Student: The target is a JAB domain-containing protein, possibly just one domain of it, with this sequence: MFFKNKKFERKVLLDKSVLDSIVTFCKMKHPNEGILILKGKSKNGQIKIDGLAIPPFNFTGPTFAGFPHSFLPFDNSYIGVVHSHPSGSAEPSVTDLNNFFGLVSLIIQSPYDDDSIFAWDSSGNTIPLSINDENETEKN

The starting design is an 89-residue minibinder: QAALNAKEKKELRKELFKRLRKALKANNVPVTEKQYEKYGDLLWRGIMLFIPIYNFYVKQKGIPPEPFTEKDLDAFVREGVKKIKELLQ

Predicted starting complex, target first:
């Protein structure tokens, strides 16, 4: 269900590690479109994105009945999607808005860098997007 | 055609909740009203997530999209009941 808060407080804070993963994934998919599920939480109008999930792509046939049921998300941490525009601007189409899921949609365009990613609400309005570099990836 | 407008989403959500309640009763899965609403919302969010993923998938494969049907809704309800039973164990 879509979350409504005070509009002047809405911000998206995207962890740098998540942005780096989005960039890497979209570069690997290029020139094809990529899609990822955003994980995070919302508090007092601030949307914090701190994880990703890879959508299932091994559908058994052309219908919704063919999806792998193990990916049915009984999980409130799935708060939006990100998808790429390999040859167009990072603006949502009418179809994108009609298929809007969650609290936020991120769109990233080629060349897939920090300046090529934008956040949108379900009405097609931008949401201020900031990169959180304080929470480094624990890869050491 | 796979996109849903706001009216279609409202109608689909109502039908989902109706079918979920019926399926939970038929499978003798005891839930409170609060659990029913929580699990219904989780199932609804799952459907709203998988529709755009499906549309993306068929686009990438060059396959014409098929409309979301009552059979698809029933399949999601069956999976939802299965997940709810697992969570309640």
């Amino acid at each position: 269900m879509f979350f409504k808060n005070k509009k002047f407080e809405r911000k998206v804070l995207l962890d740098k590690s998540v942005l780096d993963s989005i960039v890497t994934f979209c570069k690997m998919k290029h020139p094809n479109e990529g899609i990822l599920i955003l994980k995070g939480k919302s508090k007092n109008g601030q949307i914090k994105i701190d994880g990703l999930a890879i959508p299932p792509f091994n559908f058994t046939g052309p219908t919704f009945a063919g999806f792998p049921h193990s990916f049915l998300p009984f999980d409130n941490s799935y708060i939006g999607v990100v998808h790429s525009h390999p040859s167009g601007s990072a603006e949502p189409s009418v179809t994108d808005l009609n298929n809007f899921f969650g609290l936020v949609s991120l769109i990233i365009q080629s060349p897939y860098d920090d300046d090529s990613i934008f956040a949108w609400d379900s009405s097609g309005n931008t949401i201020p997007l900031s990169i959180n570099d304080e929470n480094e990836t624990e890869k050491n | 055609q796979a996109a849903l407008n706001a009216k279609e989403k409202k109608e689909l959500r109502k039908e989902l909740f109706k079918r979920l309640r019926k399926a939970l009763k038929a499978n003798n899965v005891p839930v409170t009203e609060k659990q029913y609403e929580k699990y219904g919302d989780l199932l609804w969010r799952g459907i709203m997530l998988f529709i755009p993923i499906y549309n993306f998938y068929v686009k990438q494969k060059g396959i014409p999209p098929e409309p979301f049907t009552e059979k698809d809704l029933d399949a999601f309800v069956r999976e939802g009941v299965k997940k709810i039973k697992e969570l309640l164990q």

What kind of site does it cover?

Tutor: A largely hydrophobic one. The target's loops present Phe57, Phe59, Phe67, Phe71, Leu72 and Phe74, alongside helical Phe64 and the strand residues Ile35 and Ile37, with polar Glu33, Asp75, Asn76 and Asn99 around them. The binder meets this surface mainly with its second and third helices. All structures and binding outcomes here are predictions, with no measured affinities behind them.

Student: Would changing the binder's arginine 45 to glutamine weaken predicted binding?

Tutor: No, it is predicted to bind about as well. Arg45, in the second helix, hydrogen-bonds to the backbone of the target's Tyr78, whereas glutamine only brushes the target's Phe101. That bond seems dispensable, but nothing is gained, so the starting design stays.

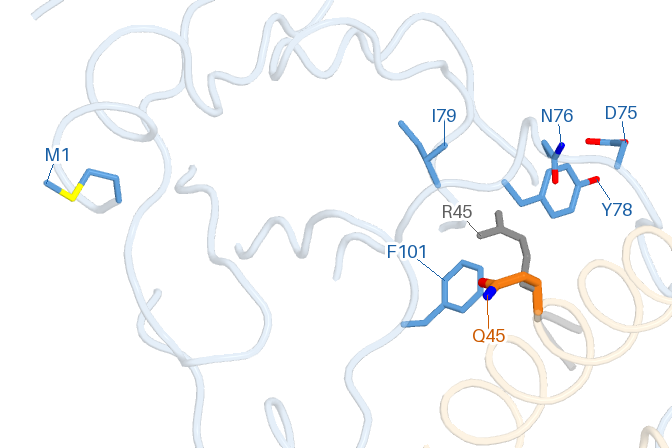
Arginine 45 to glutamine near the target's Tyr78 and Phe101, with the old side chain gray, the new one orange and target residues blue. Only one of the repeated predictions is pictured each time, with dashes for its possible hydrogen bonds; the text goes by what most predictions agree on, which may be fewer bonds.

Student: How does binding shift, if at all, with glutamine 60 to lysine, glutamate 66 to glutamine and lysine 83 to tyrosine together?

Tutor: The prediction shifts sharply downward. Lys60, in the second helix, comes near the target's Lys29, a like charge. Gln66, in a loop, loosens its hold on the target's Thr63. In the third helix, Tyr83 meets the target's Pro73, where lysine lay along Leu72 and Phe74. Repulsion and disturbed packing may both contribute, but no substitution can be blamed individually.

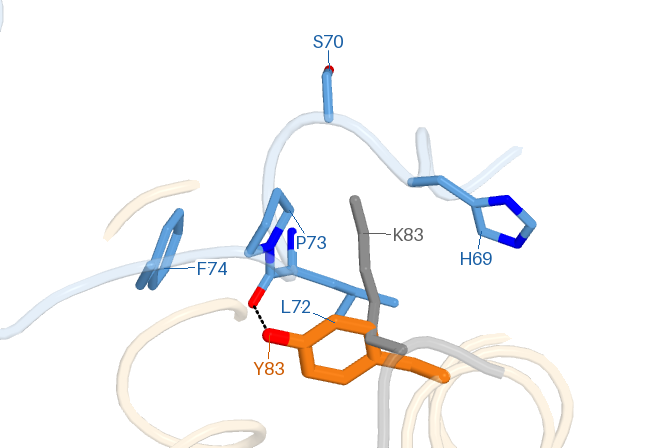
Lysine 83 to tyrosine beside the target's Leu72, Pro73 and Phe74.

Student: Does isoleucine 63 to valine favour binding or disfavour it?

Tutor: Neither, by the prediction. Both side chains rest against the target's Pro62 from a binder loop, so isoleucine's extra carbon appears unnecessary. The starting design remains the best design so far.

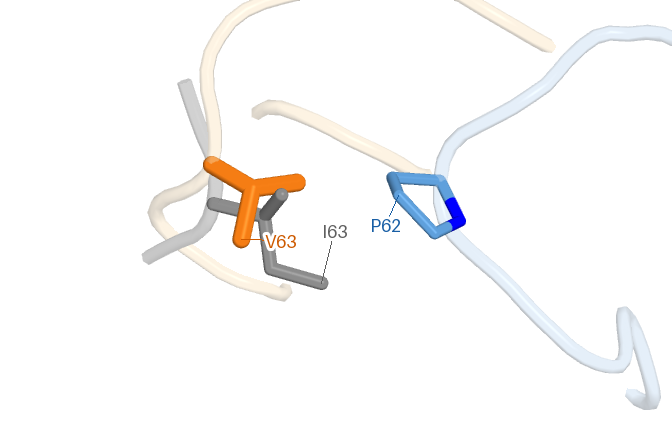
Isoleucine 63 to valine beside the target's Pro62.

Student: Would combining leucine 43 to lysine, glutamate 66 to lysine and lysine 83 to valine make it bind less well?

Tutor: Yes, far less well in the prediction, and the variant has no reliable placement, so its contacts are unknown. Originally, the binder's Leu43 and Lys83 both cover the target's Leu72 and Phe74, while Glu66 touches its Thr63. Putting a charge at 43 and shortening 83 could spoil that hydrophobic cover, though the three effects cannot be separated.

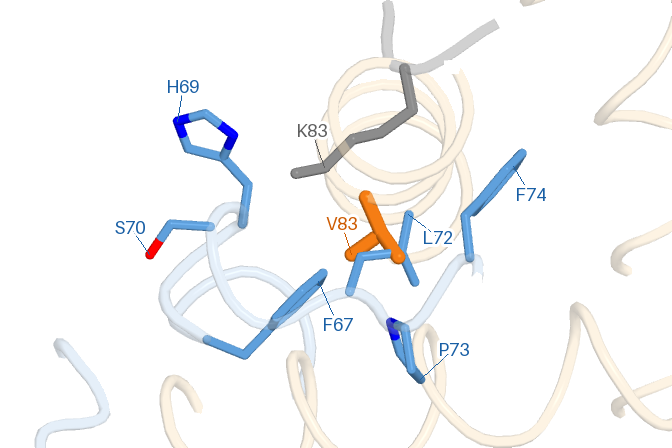
Lysine 83 to valine near the target's Leu72 and Phe74, with the variant laid onto the earlier design's pose.

Student: Which way does binding move with phenylalanine 56 to leucine?

Tutor: Downward, as modelled. At this second-helix position, leucine still reaches the target's Glu33, Gly34, Ile35 and Phe57. But the binder's Phe50 loses the target's Phe71, Ile53 trades the target's Ile37 for Phe59, and Asn55 loses its hydrogen bond to the target's Asn99. The broad ring may help seat the whole helix.

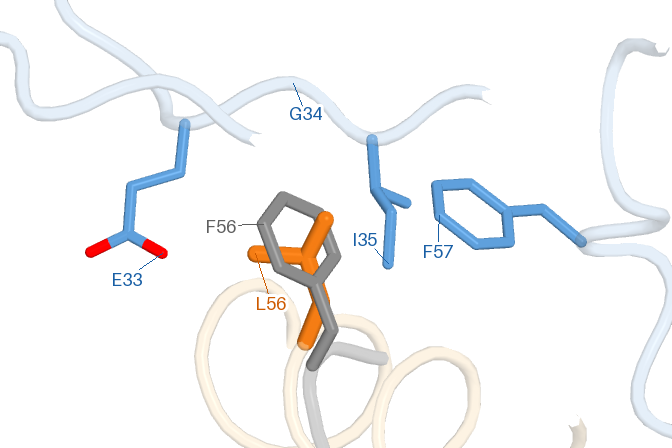
Phenylalanine 56 to leucine against the target's Glu33, Gly34, Ile35 and Phe57.

Student: Does lysine 9 to arginine help or hinder?

Tutor: Neither, the prediction suggests. Either positive side chain reaches from the first helix to hydrogen-bond with the backbone of the target's Asn98. The binder's Arg45 also gains a bond to the target's Asn76, without evident benefit. Lys9 stays.

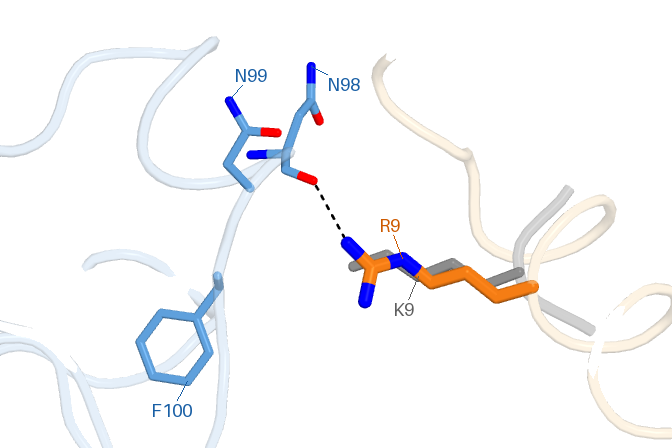
Lysine 9 to arginine near the target's Asn98, Asn99 and Phe100.

Student: Would phenylalanine 76 to isoleucine reduce binding?

Tutor: Yes, weaker binding is predicted. From the third helix, Phe76 nestles among the target's Phe64, Phe67 and Leu72. Isoleucine gives these up and meets only the target's His69. It is hydrophobic too, but probably lacks the reach and flat face needed here.

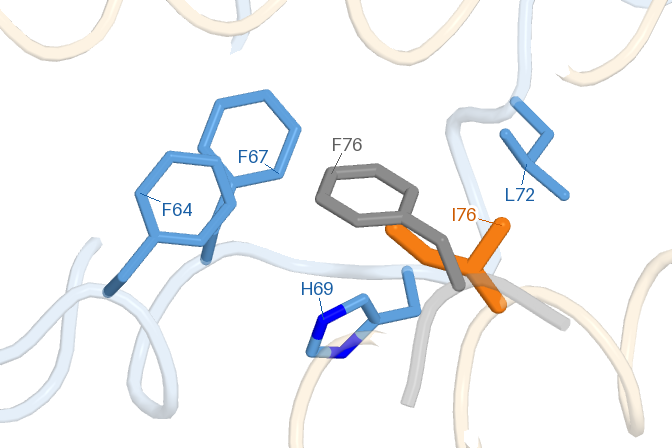
Phenylalanine 76 to isoleucine among the target's Phe64, Phe67, His69 and Leu72.

Student: Does binding shift with tyrosine 57 to valine?

Tutor: The prediction doesn't really shift. In the second helix, tyrosine leans on the target's Phe59, and valine finds the target's Phe57 instead. A small hydrophobic group seems sufficient here, though no better, so Tyr57 stays.

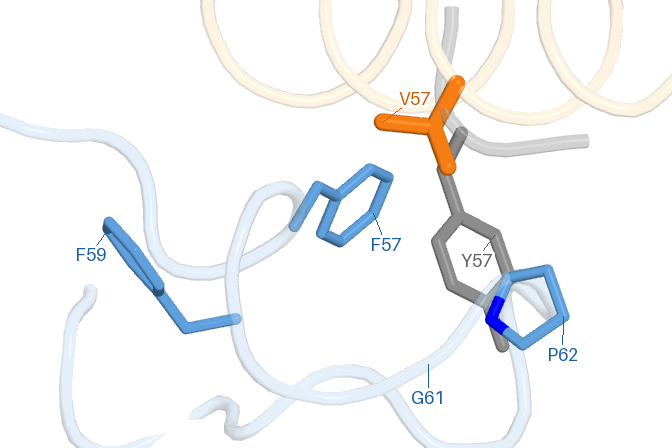
Tyrosine 57 to valine near the target's Phe57 and Phe59.

Student: Do alanine 3 to threonine, phenylalanine 56 to lysine and lysine 83 to asparagine together favour binding?

Tutor: They strongly disfavour it in the prediction. Position 3, near the binder's start, only grazes the target either way. Lys56 forms salt bridges with the target's Glu33 and Asp96 and touches Ile35 and His83, but leaves Gly34 and Phe57. Asn83 keeps the target's Phe74 and loses Leu72. The new charge pairs apparently cannot make up for the lost packing. That fits the leucine result at 56, although this round cannot isolate the cause.

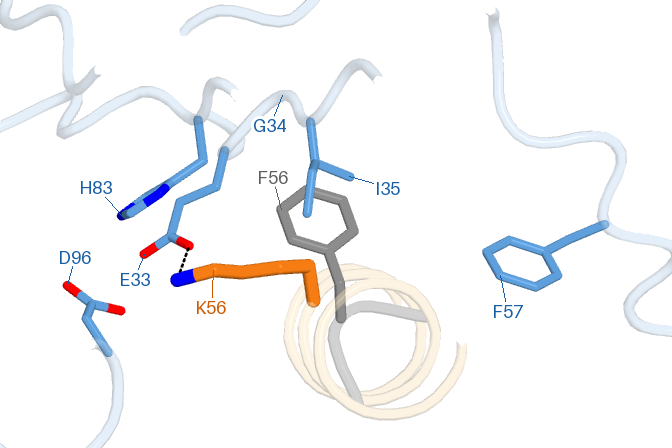
Phenylalanine 56 to lysine near the target's Glu33, Ile35, His83 and Asp96.

Student: Would leucine 42 to glutamine, glycine 46 to serine and isoleucine 53 to leucine bind less well than the best design so far?

Tutor: No, this variant is predicted to bind better, and all three second-helix substitutions are carried forward. Leu42 lay against the target's Phe74 and Asp75. Glutamine keeps the Phe74 contact and hydrogen-bonds to Asp75's backbone and to Asn76, which suits a border between oily and polar surface. Ser46 settles against the target's Leu72, which glycine only skimmed. Leu53 keeps the target's Pro55 and exchanges Ile37 for Ile35 and Phe57. Meanwhile, the binder's Phe50 loses the target's Phe71 and Leu72. The credit belongs to the set.

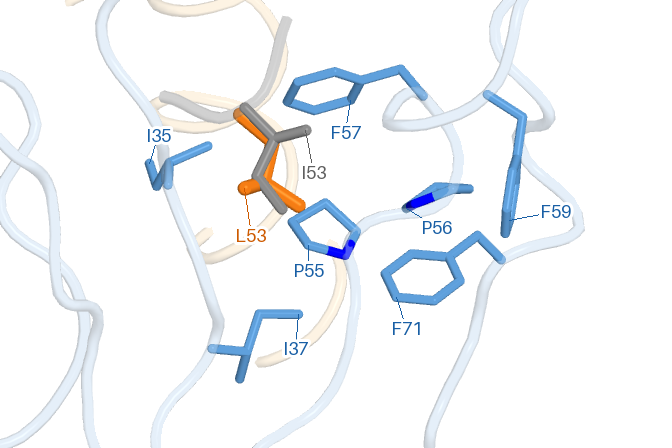
Isoleucine 53 to leucine among the target's Ile35, Ile37, Pro55 and Phe57.

Student: From that design, how does glutamate 66 to threonine shift binding?

Tutor: No real shift is predicted. Glu66 has no stable target contact in this design, and threonine only skims the target's Pro62, Thr63 and Phe64. This loop position seems to contribute little, and glutamate stays.

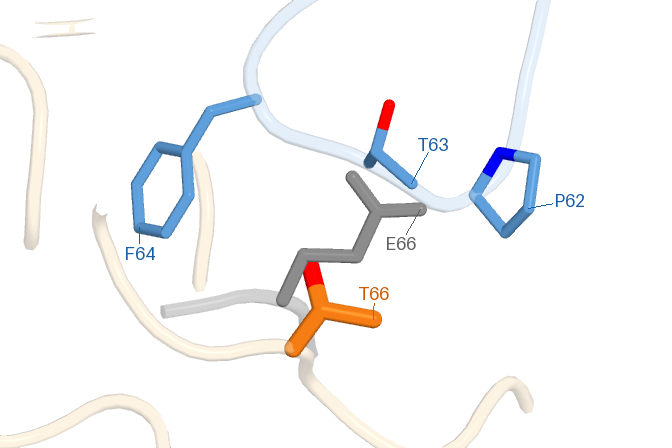
Glutamate 66 to threonine near the target's Pro62, Thr63 and Phe64.

Student: Is asparagine 55 to glutamine favourable or unfavourable?

Tutor: Neither, as computed. Asn55, in the second helix, lies against the target's Asn99 and hydrogen-bonds to it, while the longer glutamine hardly reaches a contact. Either the bond matters little or gains elsewhere offset it, such as the binder's Tyr54 meeting the target's Thr63. Asn55 stays.

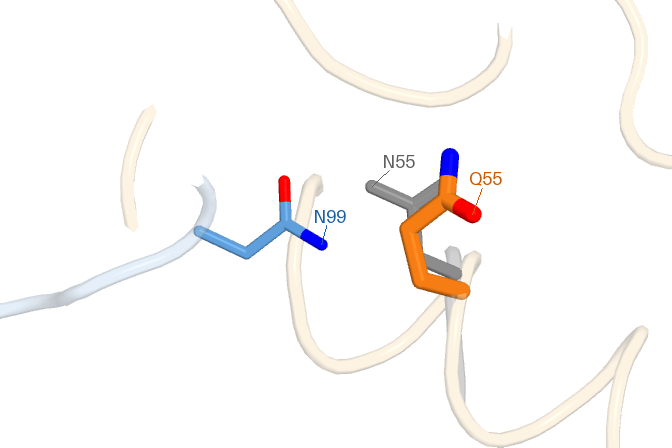
Asparagine 55 to glutamine beside the target's Asn99.

Student: Would serine 46 to threonine, proline 52 to glycine and tyrosine 54 to tryptophan weaken binding?

Tutor: Yes, according to the prediction. Thr46 adds the target's Pro73 to Leu72, and Trp54 spreads from the target's Phe64 onto Phe59 and Pro62. However, Gly52 nearly loses the target's Asn99, which proline pressed against, and the binder's Gln42 and Asp72 lose hydrogen bonds to the target's Asp75 and His69, respectively. Added bulk or a more flexible helix might be responsible, but the substitutions are not separated.

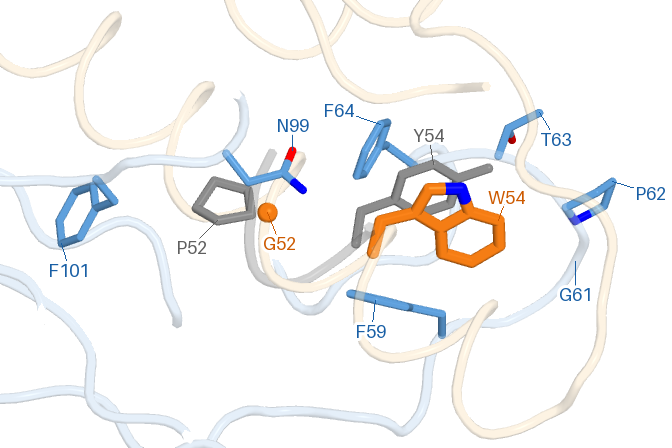
Tyrosine 54 to tryptophan and proline 52 to glycine near the target's Phe59, Pro62, Phe64 and Asn99.

Student: What happens to binding with phenylalanine 50 to alanine?

Tutor: The prediction shifts upward, and Ala50 joins the best design so far. From the middle of the second helix, alanine still touches the target's Phe64 and Phe67. The binder's Ile51 now meets the target's Phe64, Leu53 moves from the target's Phe57 to Phe71, and Tyr54 regains a hydrogen bond to the backbone of the target's Pro62. The ring may have crowded this aromatic surface, so that removing it lets its neighbours settle.

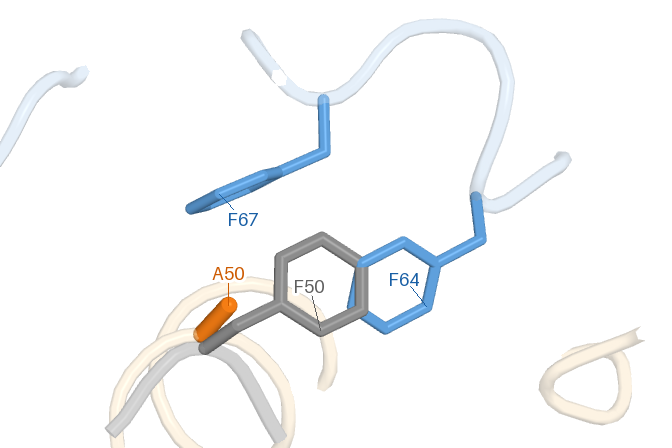
Phenylalanine 50 to alanine against the target's Phe64 and Phe67.

Student: Do arginine 45 to asparagine, leucine 49 to arginine and proline 52 to glutamine favour binding or disfavour it?

Tutor: They disfavour predicted binding, and the binder shifts position. Leu49, in the second helix, sat among the target's Ile37, Phe71, Tyr78 and Phe101. Arginine keeps Phe101, but turns to Pro73 and hydrogen-bonds to the backbones of Pro73, Asp75 and Tyr78. Asn45 makes no lasting contact, Gln52 only brushes the target's Asn99 and its neighbours, and Gln42 loses its hydrogen bonds. Since glutamine at 45 was tolerated, I suspect the charge in leucine's hydrophobic pocket or the loss of proline, though neither is isolated.

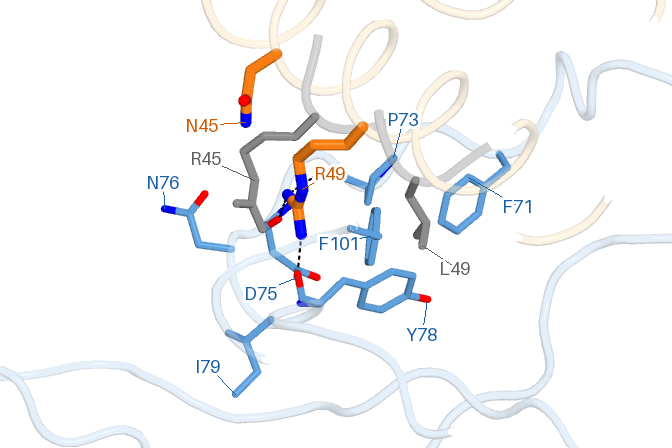
Leucine 49 to arginine and arginine 45 to asparagine near the target's Phe71, Pro73, Asp75, Tyr78 and Phe101.

Student: With Ala50 in place, would glutamate 66 to threonine bind less well?

Tutor: No, about as well, by the prediction. Glu66 now touches the target's Thr63. Threonine does too, and adds a hydrogen bond to the backbone of the target's Phe64. The contacts don't explain why that brings no gain, and glutamate stays.

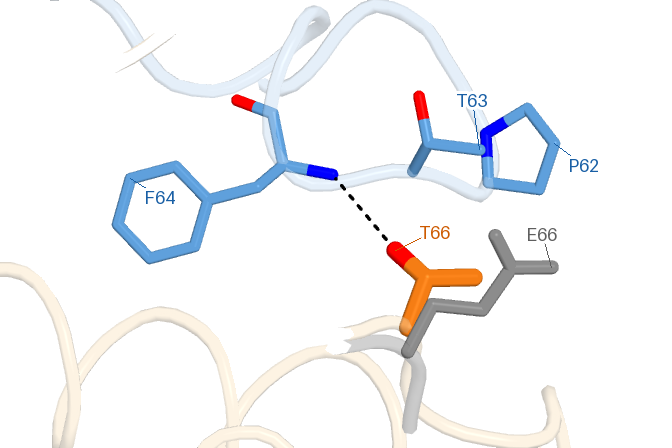
Glutamate 66 to threonine beside the target's Pro62, Thr63 and Phe64.

Student: Which design is best overall?

Tutor: The one carrying Gln42, Ser46, Ala50 and Leu53. It is predicted to bind far better than the start, with a confidently modelled interface. Its sequence is: QAALNAKEKKELRKELFKRLRKALKANNVPVTEKQYEKYGDQLWRSIMLAIPLYNFYVKQKGIPPEPFTEKDLDAFVREGVKKIKELLQ

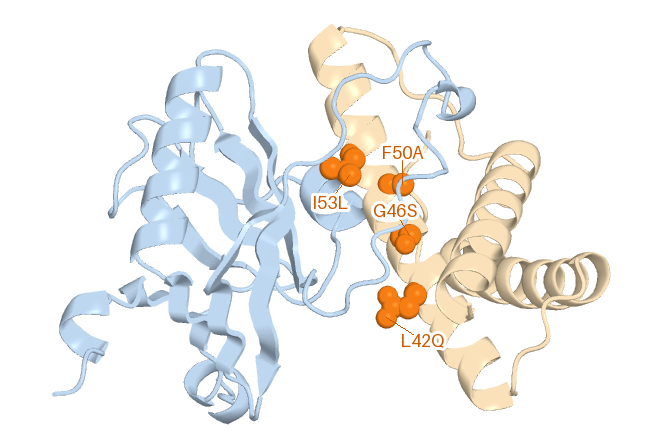
The whole final complex, with the target pale blue, the binder pale orange and side chains that differ from the start as orange spheres.

Student: So what does this target want from a binder?

Tutor: The predictions favour hydrophobic packing with carefully sized side chains. They prefer phenylalanine at binder position 56, by the target's Glu33 and Ile35, and at 76, by its Phe64, Phe67 and Leu72, but little alanine at 50. Gln42, Ser46 and Leu53 are favoured as a set, pairing hydrogen bonds at the polar edge with close packing further in.

On the weaker evidence of combined substitutions, they favour keeping Leu43 and the long Lys83 over the target's Leu72 and Phe74, Leu49 in its hydrophobic pocket, and Pro52 and Tyr54 alongside. Binder positions 9, 45, 55, 57, 63 and 66 tolerate the single substitutions tried. The predictions argue against replacing the rings at 56 and 76 with smaller side chains, and suggest avoiding a positive charge near the target's Lys29 or charged residues in place of hydrophobic anchors, even when they offer new salt bridges or hydrogen bonds.